# Reshaping a nanobody against glucosamine 6-phosphate N-acetyltransferase

The nanobody covers an extended stretch near the target's N-terminus and the face of a neighboring helix. The target is glucosamine 6-phosphate N-acetyltransferase from core chlorophytes, possibly a single domain of it. All structures and effects here come from a prediction model, and real binding may differ.

Target: MAAEGILAVRQLQASDFDKGFLEVLAHLTTVGDVSREAFEEQLKRRDAAGGYHTVVIEDDGRIVATAAMIVELKFIHGCSKVGHIEDVVVDPAYRGKKLGIKLIEALVEAARGAGCYKIILDCNEANTAFYEKCGLTRKEVQMVKYLDR

Starting nanobody: QVQLQQSGGGLVQAGGSLRLSCAASGRSYVVILMGWFRQAPGKEREFVGGIRFLDSKTTYADSVRGRFTISRDDAKATVYLQMNSLKPEDTAVYYCATTDSFGDVSDESLYDIWGQGTQVTVSS

Here is the predicted structure of the unmutated complex.
């Protein structure tokens, strides 16, 4: 379904389990078999930990886009904060509608409200142009060590 | 193209209540802010209150704080202005407006989509 209606960026809710939230995430990577109970428990853990900001875009009762951010408390820059953006995904049927840009803008606003002095993320080379349109600049590289292989 | 359709105005006695509605329709629009403004005869249009859709944060002008409440119904793409304890000085044409940009909800220049206006008249 194309993004033709009136849409809004909002916070993730428990009821989004029934609106295809995990299906949208599956376009990004492996999600696995997540029960309602596991989803709700993970949401409670994230709320209890604090600093998680997960935004979604809903069209006609279905989640079509999502992005997440975690606020990291730092000692540097006078005990400042950094927002770490993760899990940005737009349903392929909704690409070309600038929904990804709106998700990033929403997380920038959340980061500002939380007192972050910057936001950062990692992306593959193919996506750098998209994030540059969102006002991010190329800076450093990701280093990874997988602990489950 | 996006349109805002307003309803709910009218004549009411001082102390009474009215609820204004602002329904959005159109294509390919992501609502970020929705604001309510009003213009009394011979005066400049002024901010009444607004809502940020990201977190439903509401902001109100001092003259209406505590008396007016903004709410939303996303299924109907509608925002409401509940006006209680109305005073004759609340008499004005009320406008809703929206933007797909982040910014100060009270900044009139941010809004580029406006409803047609609805008259609210409060008699003494």
């Amino acid at each position: 379904m194309a993004a033709e209606g009136i849409l809004a960026v909002r916070q993730l809710q428990a009821s989004d389990f029934d609106k295809g939230f995990l299906e949208v995430l599956a376009h990004l990577t492996t999600v696995g078999d997540v029960s309602r109970e596991a989803f709700e428990e993970q949401l409670k853990r994230r709320d209890a930990a604090g600093g998680y900001h997960t935004v979604v875009i809903e069209d006609d009762g279905r989640i079509v886009a999502t992005a997440a951010m975690i606020v990291e408390l730092k000692f540097i820059h006078g005990c400042s904060k950094v927002g770490h953006i993760e899990d940005v995904v737009v349903d392929p049927a909704y690409r070309g509608k600038k929904l990804g840009i709106k998700l990033i803008e929403a997380l920038v606003e959340a980061a500002r409200g939380a007192g972050c002095y910057k936001i950062i993320l990692d992306c593959n080379e193919a996506n750098t142009a998209f994030y540059e349109k969102c006002g991010l600049t190329r800076k450093e590289v990701q280093m990874v060590k997988y602990l489950d292989r | 193209q996006v349109q805002l359709q307003q309803s709910g105005g009218g004549l009411v006695q001082a102390g009474g209540s009215l609820r204004l509605s602002c329904a959005a329709s159109g294509r390919s629009y992501v609502v970020i802010l929705m604001g309510w403004f009003r213009q009394a005869p011979g005066k400049e249009r002024e901010f009444v209150g607004g809502i940020r859709f990201l977190d439903s944060k509401t902001t109100y002008a001092d003259s209406v704080r505590g008396r007016f409440t903004i709410s939303r119904d996303d299924a109907k793409a509608t925002v409401y202005l509940q006006m209680n304890s109305l005073k004759p000085e609340d008499t004005a044409v009320y406008y809703c407006a929206t933007t797909d940009s982040f910014g100060d909800v009270s900044d009139e220049s941010l809004y580029d989509i406006w409803g047609q206006g609805t008259q609210v008249t409060v008699s003494s």

Residues are numbered sequentially along each chain, not by an antibody scheme. Each mutant is built on, and compared with, the baseline: the best nanobody so far.

## 1. R27L and V31K

In CDR1, Arg27 rests against target Glu4, and Val31 shares a backbone hydrogen bond with target Leu7. The mutant is far less likely to bind, by the model, which cannot place it reliably. Burying a lysine charge beside the target's hydrophobic stretch may be costly.

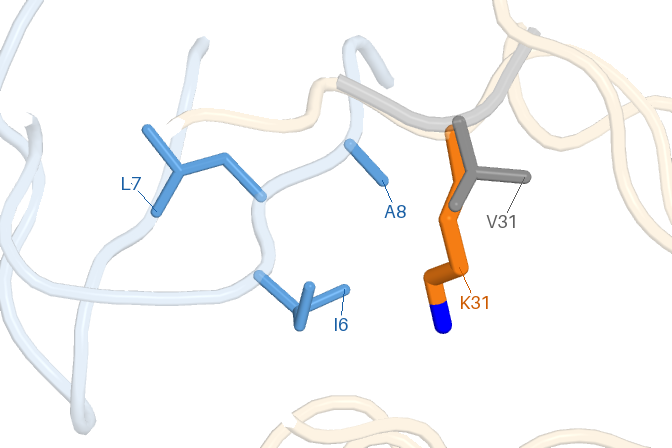
V31K near target Ile6, Leu7 and Ala8, with the old side chain gray, the new one orange and target residues blue. Here and below, any dashes link polar atoms that lie close in one sampled model; the discussion ignores those that don't recur across predictions.

## 2. Y29R, F53Y and L54I

Tyr29 hydrogen-bonds to the backbone of target Gly5 and Leu7, while CDR2's Phe53 and Leu54 touch target Ala8 and Ala106, respectively. Predicted binding is much worse, with no dependable pose. The new charge at 29 is a plausible cause, as the other mutations are conservative.

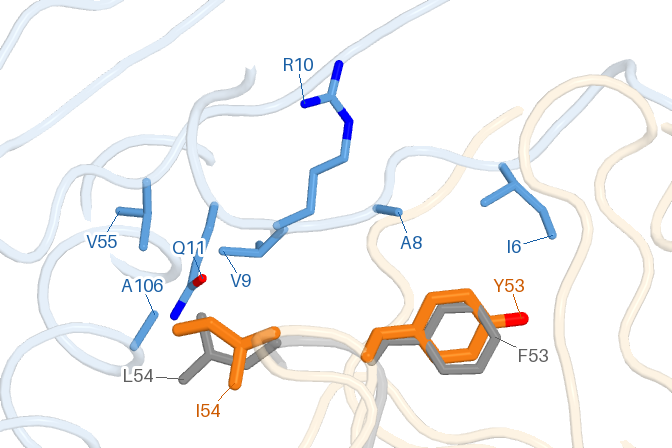
L54I and F53Y near target Ala8, Val9, Val55 and Ala106.

## 3. S28T, Y29V and V30F

Ser28 and Tyr29 pair with the target's backbone, and Val30 contacts target Leu7, Ala8 and Lys102. This mutant scores about level with the baseline and is not kept. Phe30 additionally reaches target Val9 and Ile57, and Val29 preserves its backbone bonds. However, Thr28 loses the bond to Gly5, and some helix contacts disappear, so gains and losses may cancel.

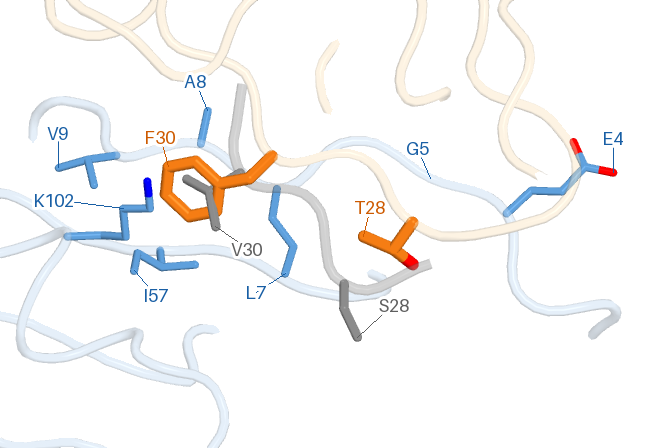
V30F and S28T near target Gly5, Leu7, Val9 and Ile57.

## 4. G26Q, S28Q and F102H

Gly26 grazes target residues 4–6, Ser28 bonds to target Gly5, and CDR3's Phe102 lies against Glu105, Ala106 and Glu109 of the target helix. The mutations are expected to reduce affinity sharply, and the binding position becomes uncertain. Replacing a flexible glycine may distort CDR1.

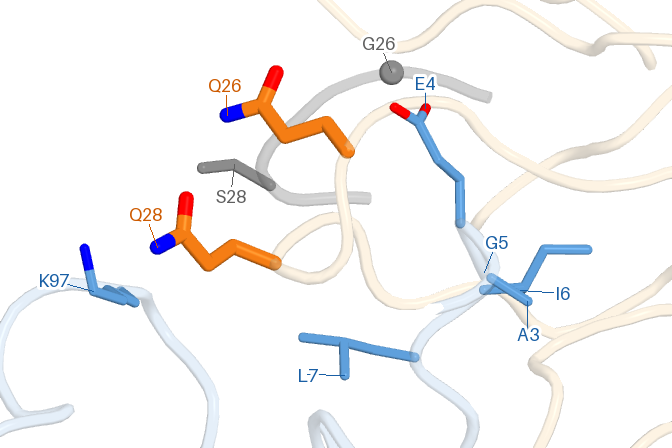
S28Q and G26Q near target Glu4, Gly5 and Lys97.

## 5. V31F, D100E and F102H

Val31 pairs with target Leu7, Asp100 has a backbone-mediated hydrogen bond with target Lys102, and Phe102 covers the helix. The mutant scores far below the baseline, without a settled pose. A ring at 31 might crowd the backbone pairing.

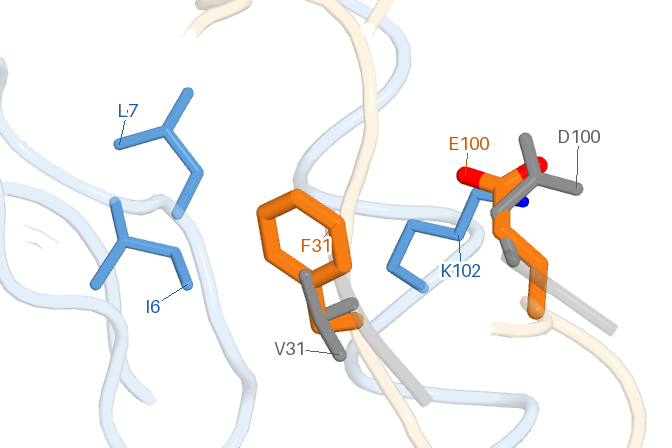
V31F and D100E near target Ile6, Leu7 and Lys102.

## 6. S28L, V30F and L54I

Ser28 bonds to target Gly5, Val30 sits among target Leu7, Ala8 and Lys102, and Leu54 touches target Ala106. The combination is expected to enhance affinity and becomes the baseline.

Leu28 now bonds to the backbone of both Glu4 and Gly5 and leans on target Lys97. Phe30 meets target Leu7, Val9, Leu99 and Lys102. Ile54 contacts target Val9, Arg10 and Val55 and adds a backbone bond with Gln11, while the binder's Ile32 reaches Val9. More buried hydrophobic surface and longer backbone pairing probably both help, though no mutation can be credited alone.

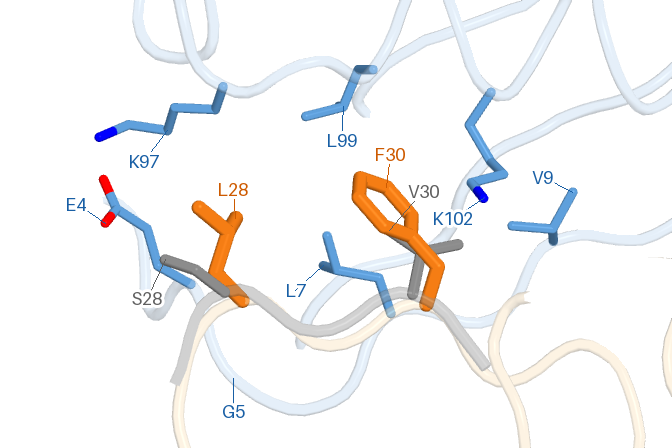
V30F and S28L near target Glu4, Leu7, Lys97 and Leu99.

## 7. L28T, F30L and I32A

Leu28 contacts target Lys97, Phe30 sits between target Leu7 and Leu99, and Ile32 touches target Val9. The model finds binding much less likely and offers no trustworthy arrangement. All three side chains shrink, probably leaving gaps.

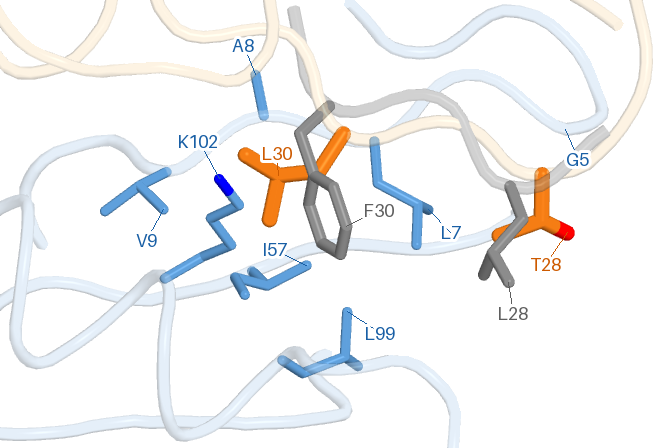
F30L and L28T near target Gly5, Leu7 and Leu99.

## 8. L28F, Y29P and F30A

Leu28 and Tyr29 bond to target Glu4, Gly5 and Leu7, beside Phe30's hydrophobic contacts. The mutant is predicted to bind far worse, and its placement is unreliable. Proline has no amide hydrogen to donate, and alanine cannot fill a ring's space; either could explain the loss.

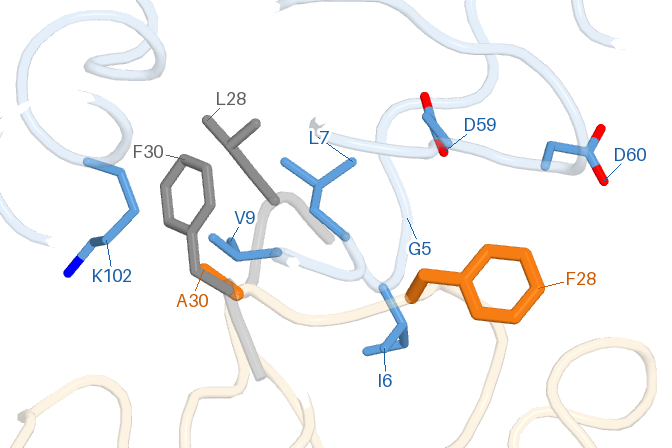
F30A and L28F, laid onto the baseline pose, near target Gly5, Leu7 and Lys102.

## 9. Y29I, I54F and S106G

Tyr29 pairs with target Gly5 and Leu7, Ile54 nestles by target Val9 and Val55, and CDR3's Ser106 makes no lasting contact. Expected affinity drops steeply, and no clear pose remains. Since the similar valine was tolerated at 29, crowding by Phe54 or a looser CDR3 seems the likelier cause.

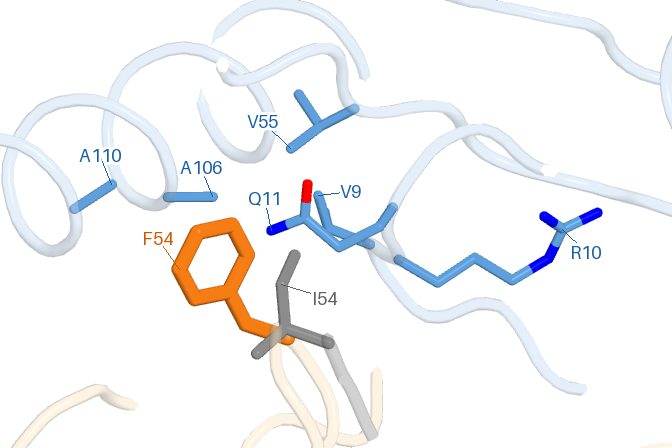
I54F near target Val9, Gln11 and Val55.

## 10. L28F, F53W and F102L

Leu28 adjoins target Lys97, Phe53 only brushes target Val9 and Arg10, and Phe102 lies on the helix. This mutant falls far below the baseline's score and cannot be positioned with confidence. Larger rings may not fit at 28 and 53, or the helix may need a flat partner.

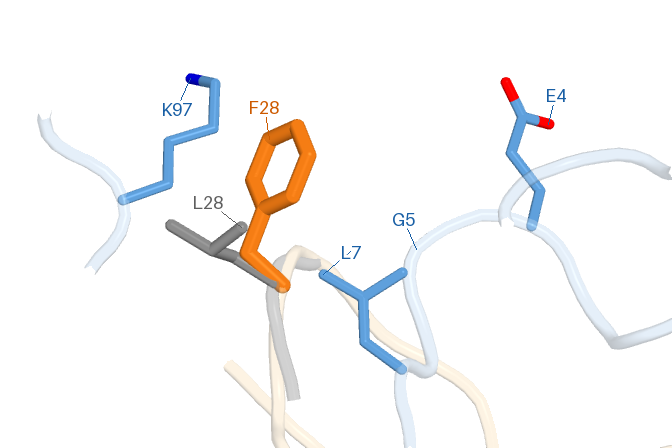
L28F near target Glu4, Gly5 and Lys97.

## 11. G26V, L28W and F30E

Gly26 skims target residues 4–6, Leu28 bonds to target Glu4 and Gly5, and Phe30 contacts target Leu7 and Leu99. Binding is predicted to be much worse, with no firm pose. A carboxylate among leucines is probably unfavorable despite the nearby target Lys102, and the added bulk may also clash.

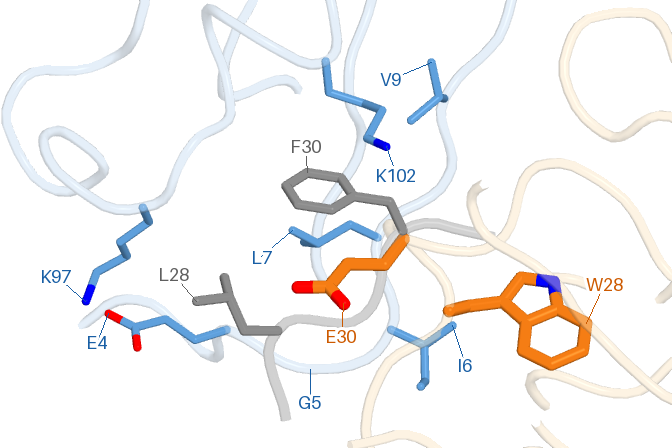
F30E and L28W, laid onto the baseline pose, near target Gly5, Leu7 and Lys97.

## 12. I32V, F53Y and F102H

Ile32 touches target Val9, Phe53 barely reaches target Val9 and Arg10, and Phe102 spans target Glu105, Ala106 and Glu109. The mutant is predicted to bind better, and all three mutations are carried forward.

Tyr53 settles against target Ala8, and His102 retains Ala106 and Glu109. Val32 and Phe30 lose Val9, and Asp100 loses its hydrogen bond, so contacts alone do not explain the gain. A polar ring may suit the acidic helix face. F53Y, L54I and F102H are all now in the baseline, suggesting that mutants 2, 4 and 5 suffered from their other mutations or from context.

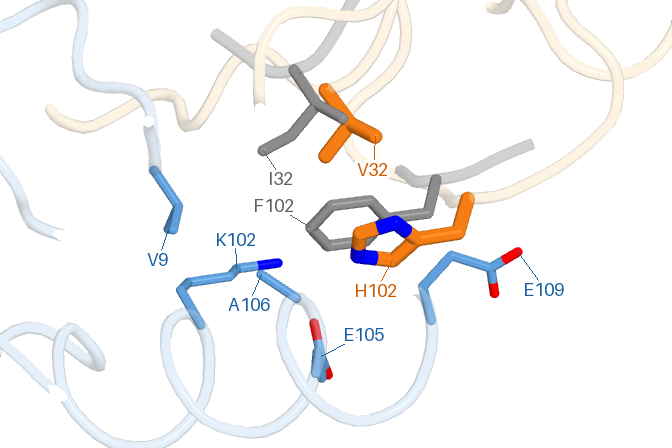
F102H and I32V near target Val9, Ala106 and Glu109.

## 13. G26D, F30E and I54G

Gly26 lies loosely by target Gly5 and Ile6. Phe30 contacts target Leu7, Leu99 and Lys102, and Ile54 bonds to target Gln11 while touching Val55 and Ala106. By the model, this mutant is far less likely to bind and has no well-defined position. Removing two hydrophobic anchors is the probable reason.

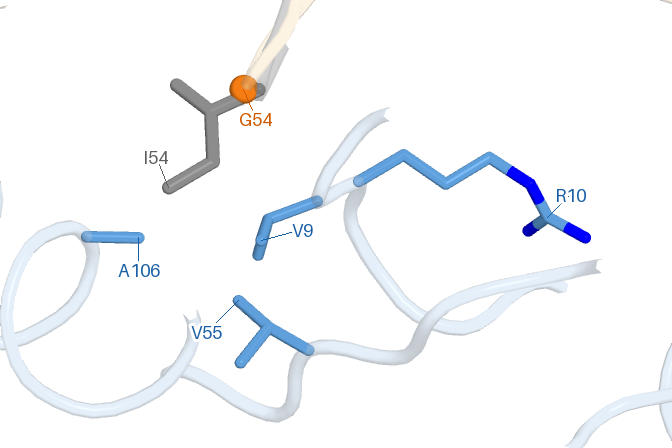
I54G, laid onto the baseline pose, near target Val9, Val55 and Ala106.

## 14. L28I, F30H and D55G

Leu28 engages target Gly5 and Lys97, Phe30 sits against target Leu7 and Leu99, and Asp55 just reaches target Gln11. A large reduction in affinity is expected, with the pose left in doubt. Histidine may be too polar at 30, and isoleucine's branching may disturb the fit at 28.

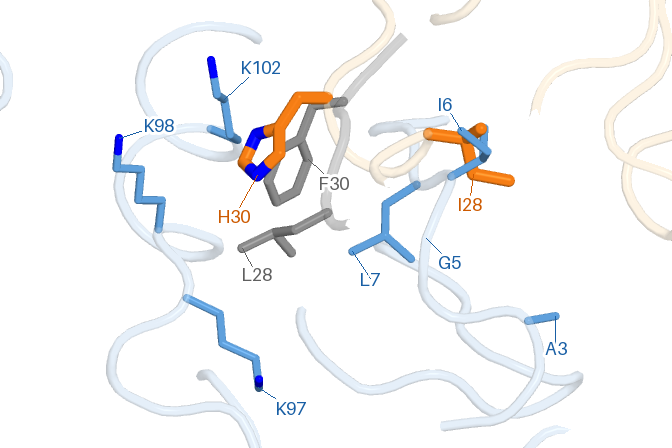
F30H and L28I, laid onto the baseline pose, near target Gly5, Leu7 and Lys97.

## 15. V31I and R52Q

Val31 pairs with the backbone of target Leu7, while CDR2's Arg52 has no steady target contact. The mutant scores above the baseline and replaces it.

Ile31 keeps its hydrogen bond and adds contact with target Ile6, and Leu28 regains its backbone bond with target Glu4. The extra carbon may improve packing without phenylalanine's bulk. Gln52 also makes no steady contact, but an indirect contribution cannot be excluded.

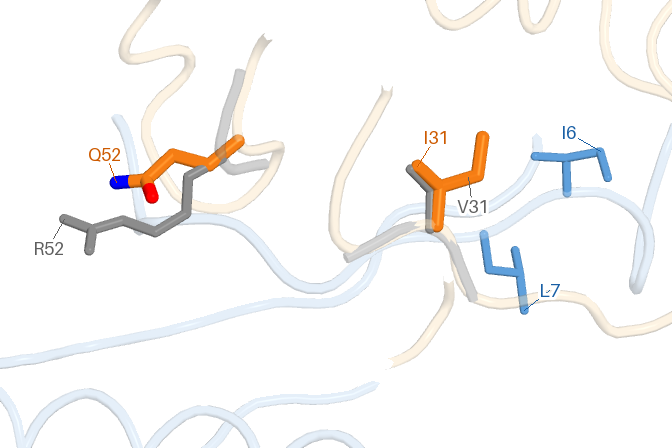
V31I and R52Q with target Ile6 and Leu7.

## 16. R27N and F30M

Arg27 lightly touches target Glu4 and Gly5, and Phe30 rests among target Leu7, Leu99 and Lys102. The mutant is predicted to bind far worse and yields no reliable pose. Flexible methionine may fill this site poorly, and losing the positive charge near Glu4 could also matter.

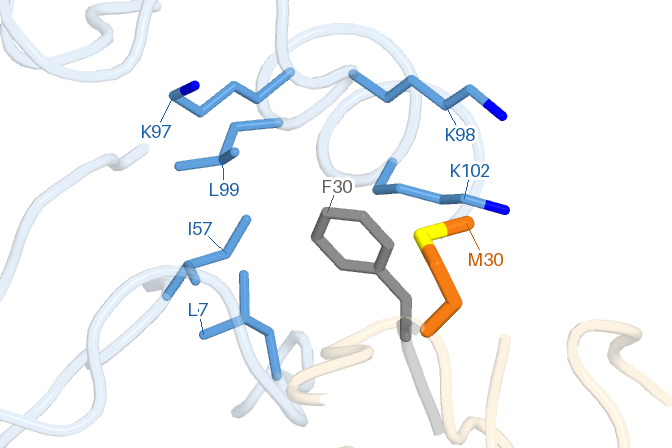
F30M, laid onto the baseline pose, near target Leu7, Leu99 and Lys102.

## The final design and the target's preferences

Mutant 15 is the best overall. It carries S28L, V30F, V31I, I32V, R52Q, F53Y, L54I and F102H, has a confidently modelled interface, and is predicted to bind far better than the starting nanobody.

Final nanobody: QVQLQQSGGGLVQAGGSLRLSCAASGRLYFIVLMGWFRQAPGKEREFVGGIQYIDSKTTYADSVRGRFTISRDDAKATVYLQMNSLKPEDTAVYYCATTDSHGDVSDESLYDIWGQGTQVTVSS

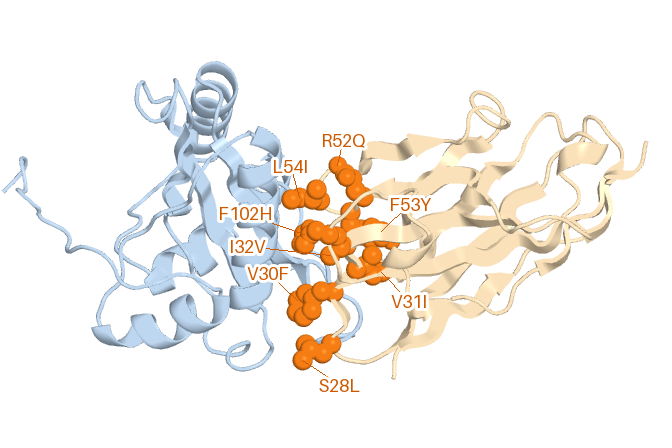
The final complex, with the target pale blue, the binder pale orange and side chains that differ from the start as orange spheres.

The predictions favor a CDR1 that pairs its backbone with target Glu4, Gly5 and Leu7, supported by closely fitting hydrophobic side chains. These are leucine at 28 against target Lys97, phenylalanine at 30 between target Leu7 and Leu99, and isoleucine at 31, which joins framework Ala24 and Ala77 on target Ile6. Position 29 contributes mainly backbone and accepts tyrosine or valine.

Beyond CDR1, they favor tyrosine at 53 on target Ala8, isoleucine at 54 by target Val55 and Gln11, and histidine at 102 over target Ala106 and Glu109, where phenylalanine also serves.

Because mutations were always combined, the cautions are inferences. The predictions argue against replacing Gly26, large rings at 28 or 31, proline at 29, and new charges at 29–31. They also disfavor exchanging Phe30 for smaller, polar or flexible residues, and placing glycine or phenylalanine at 54.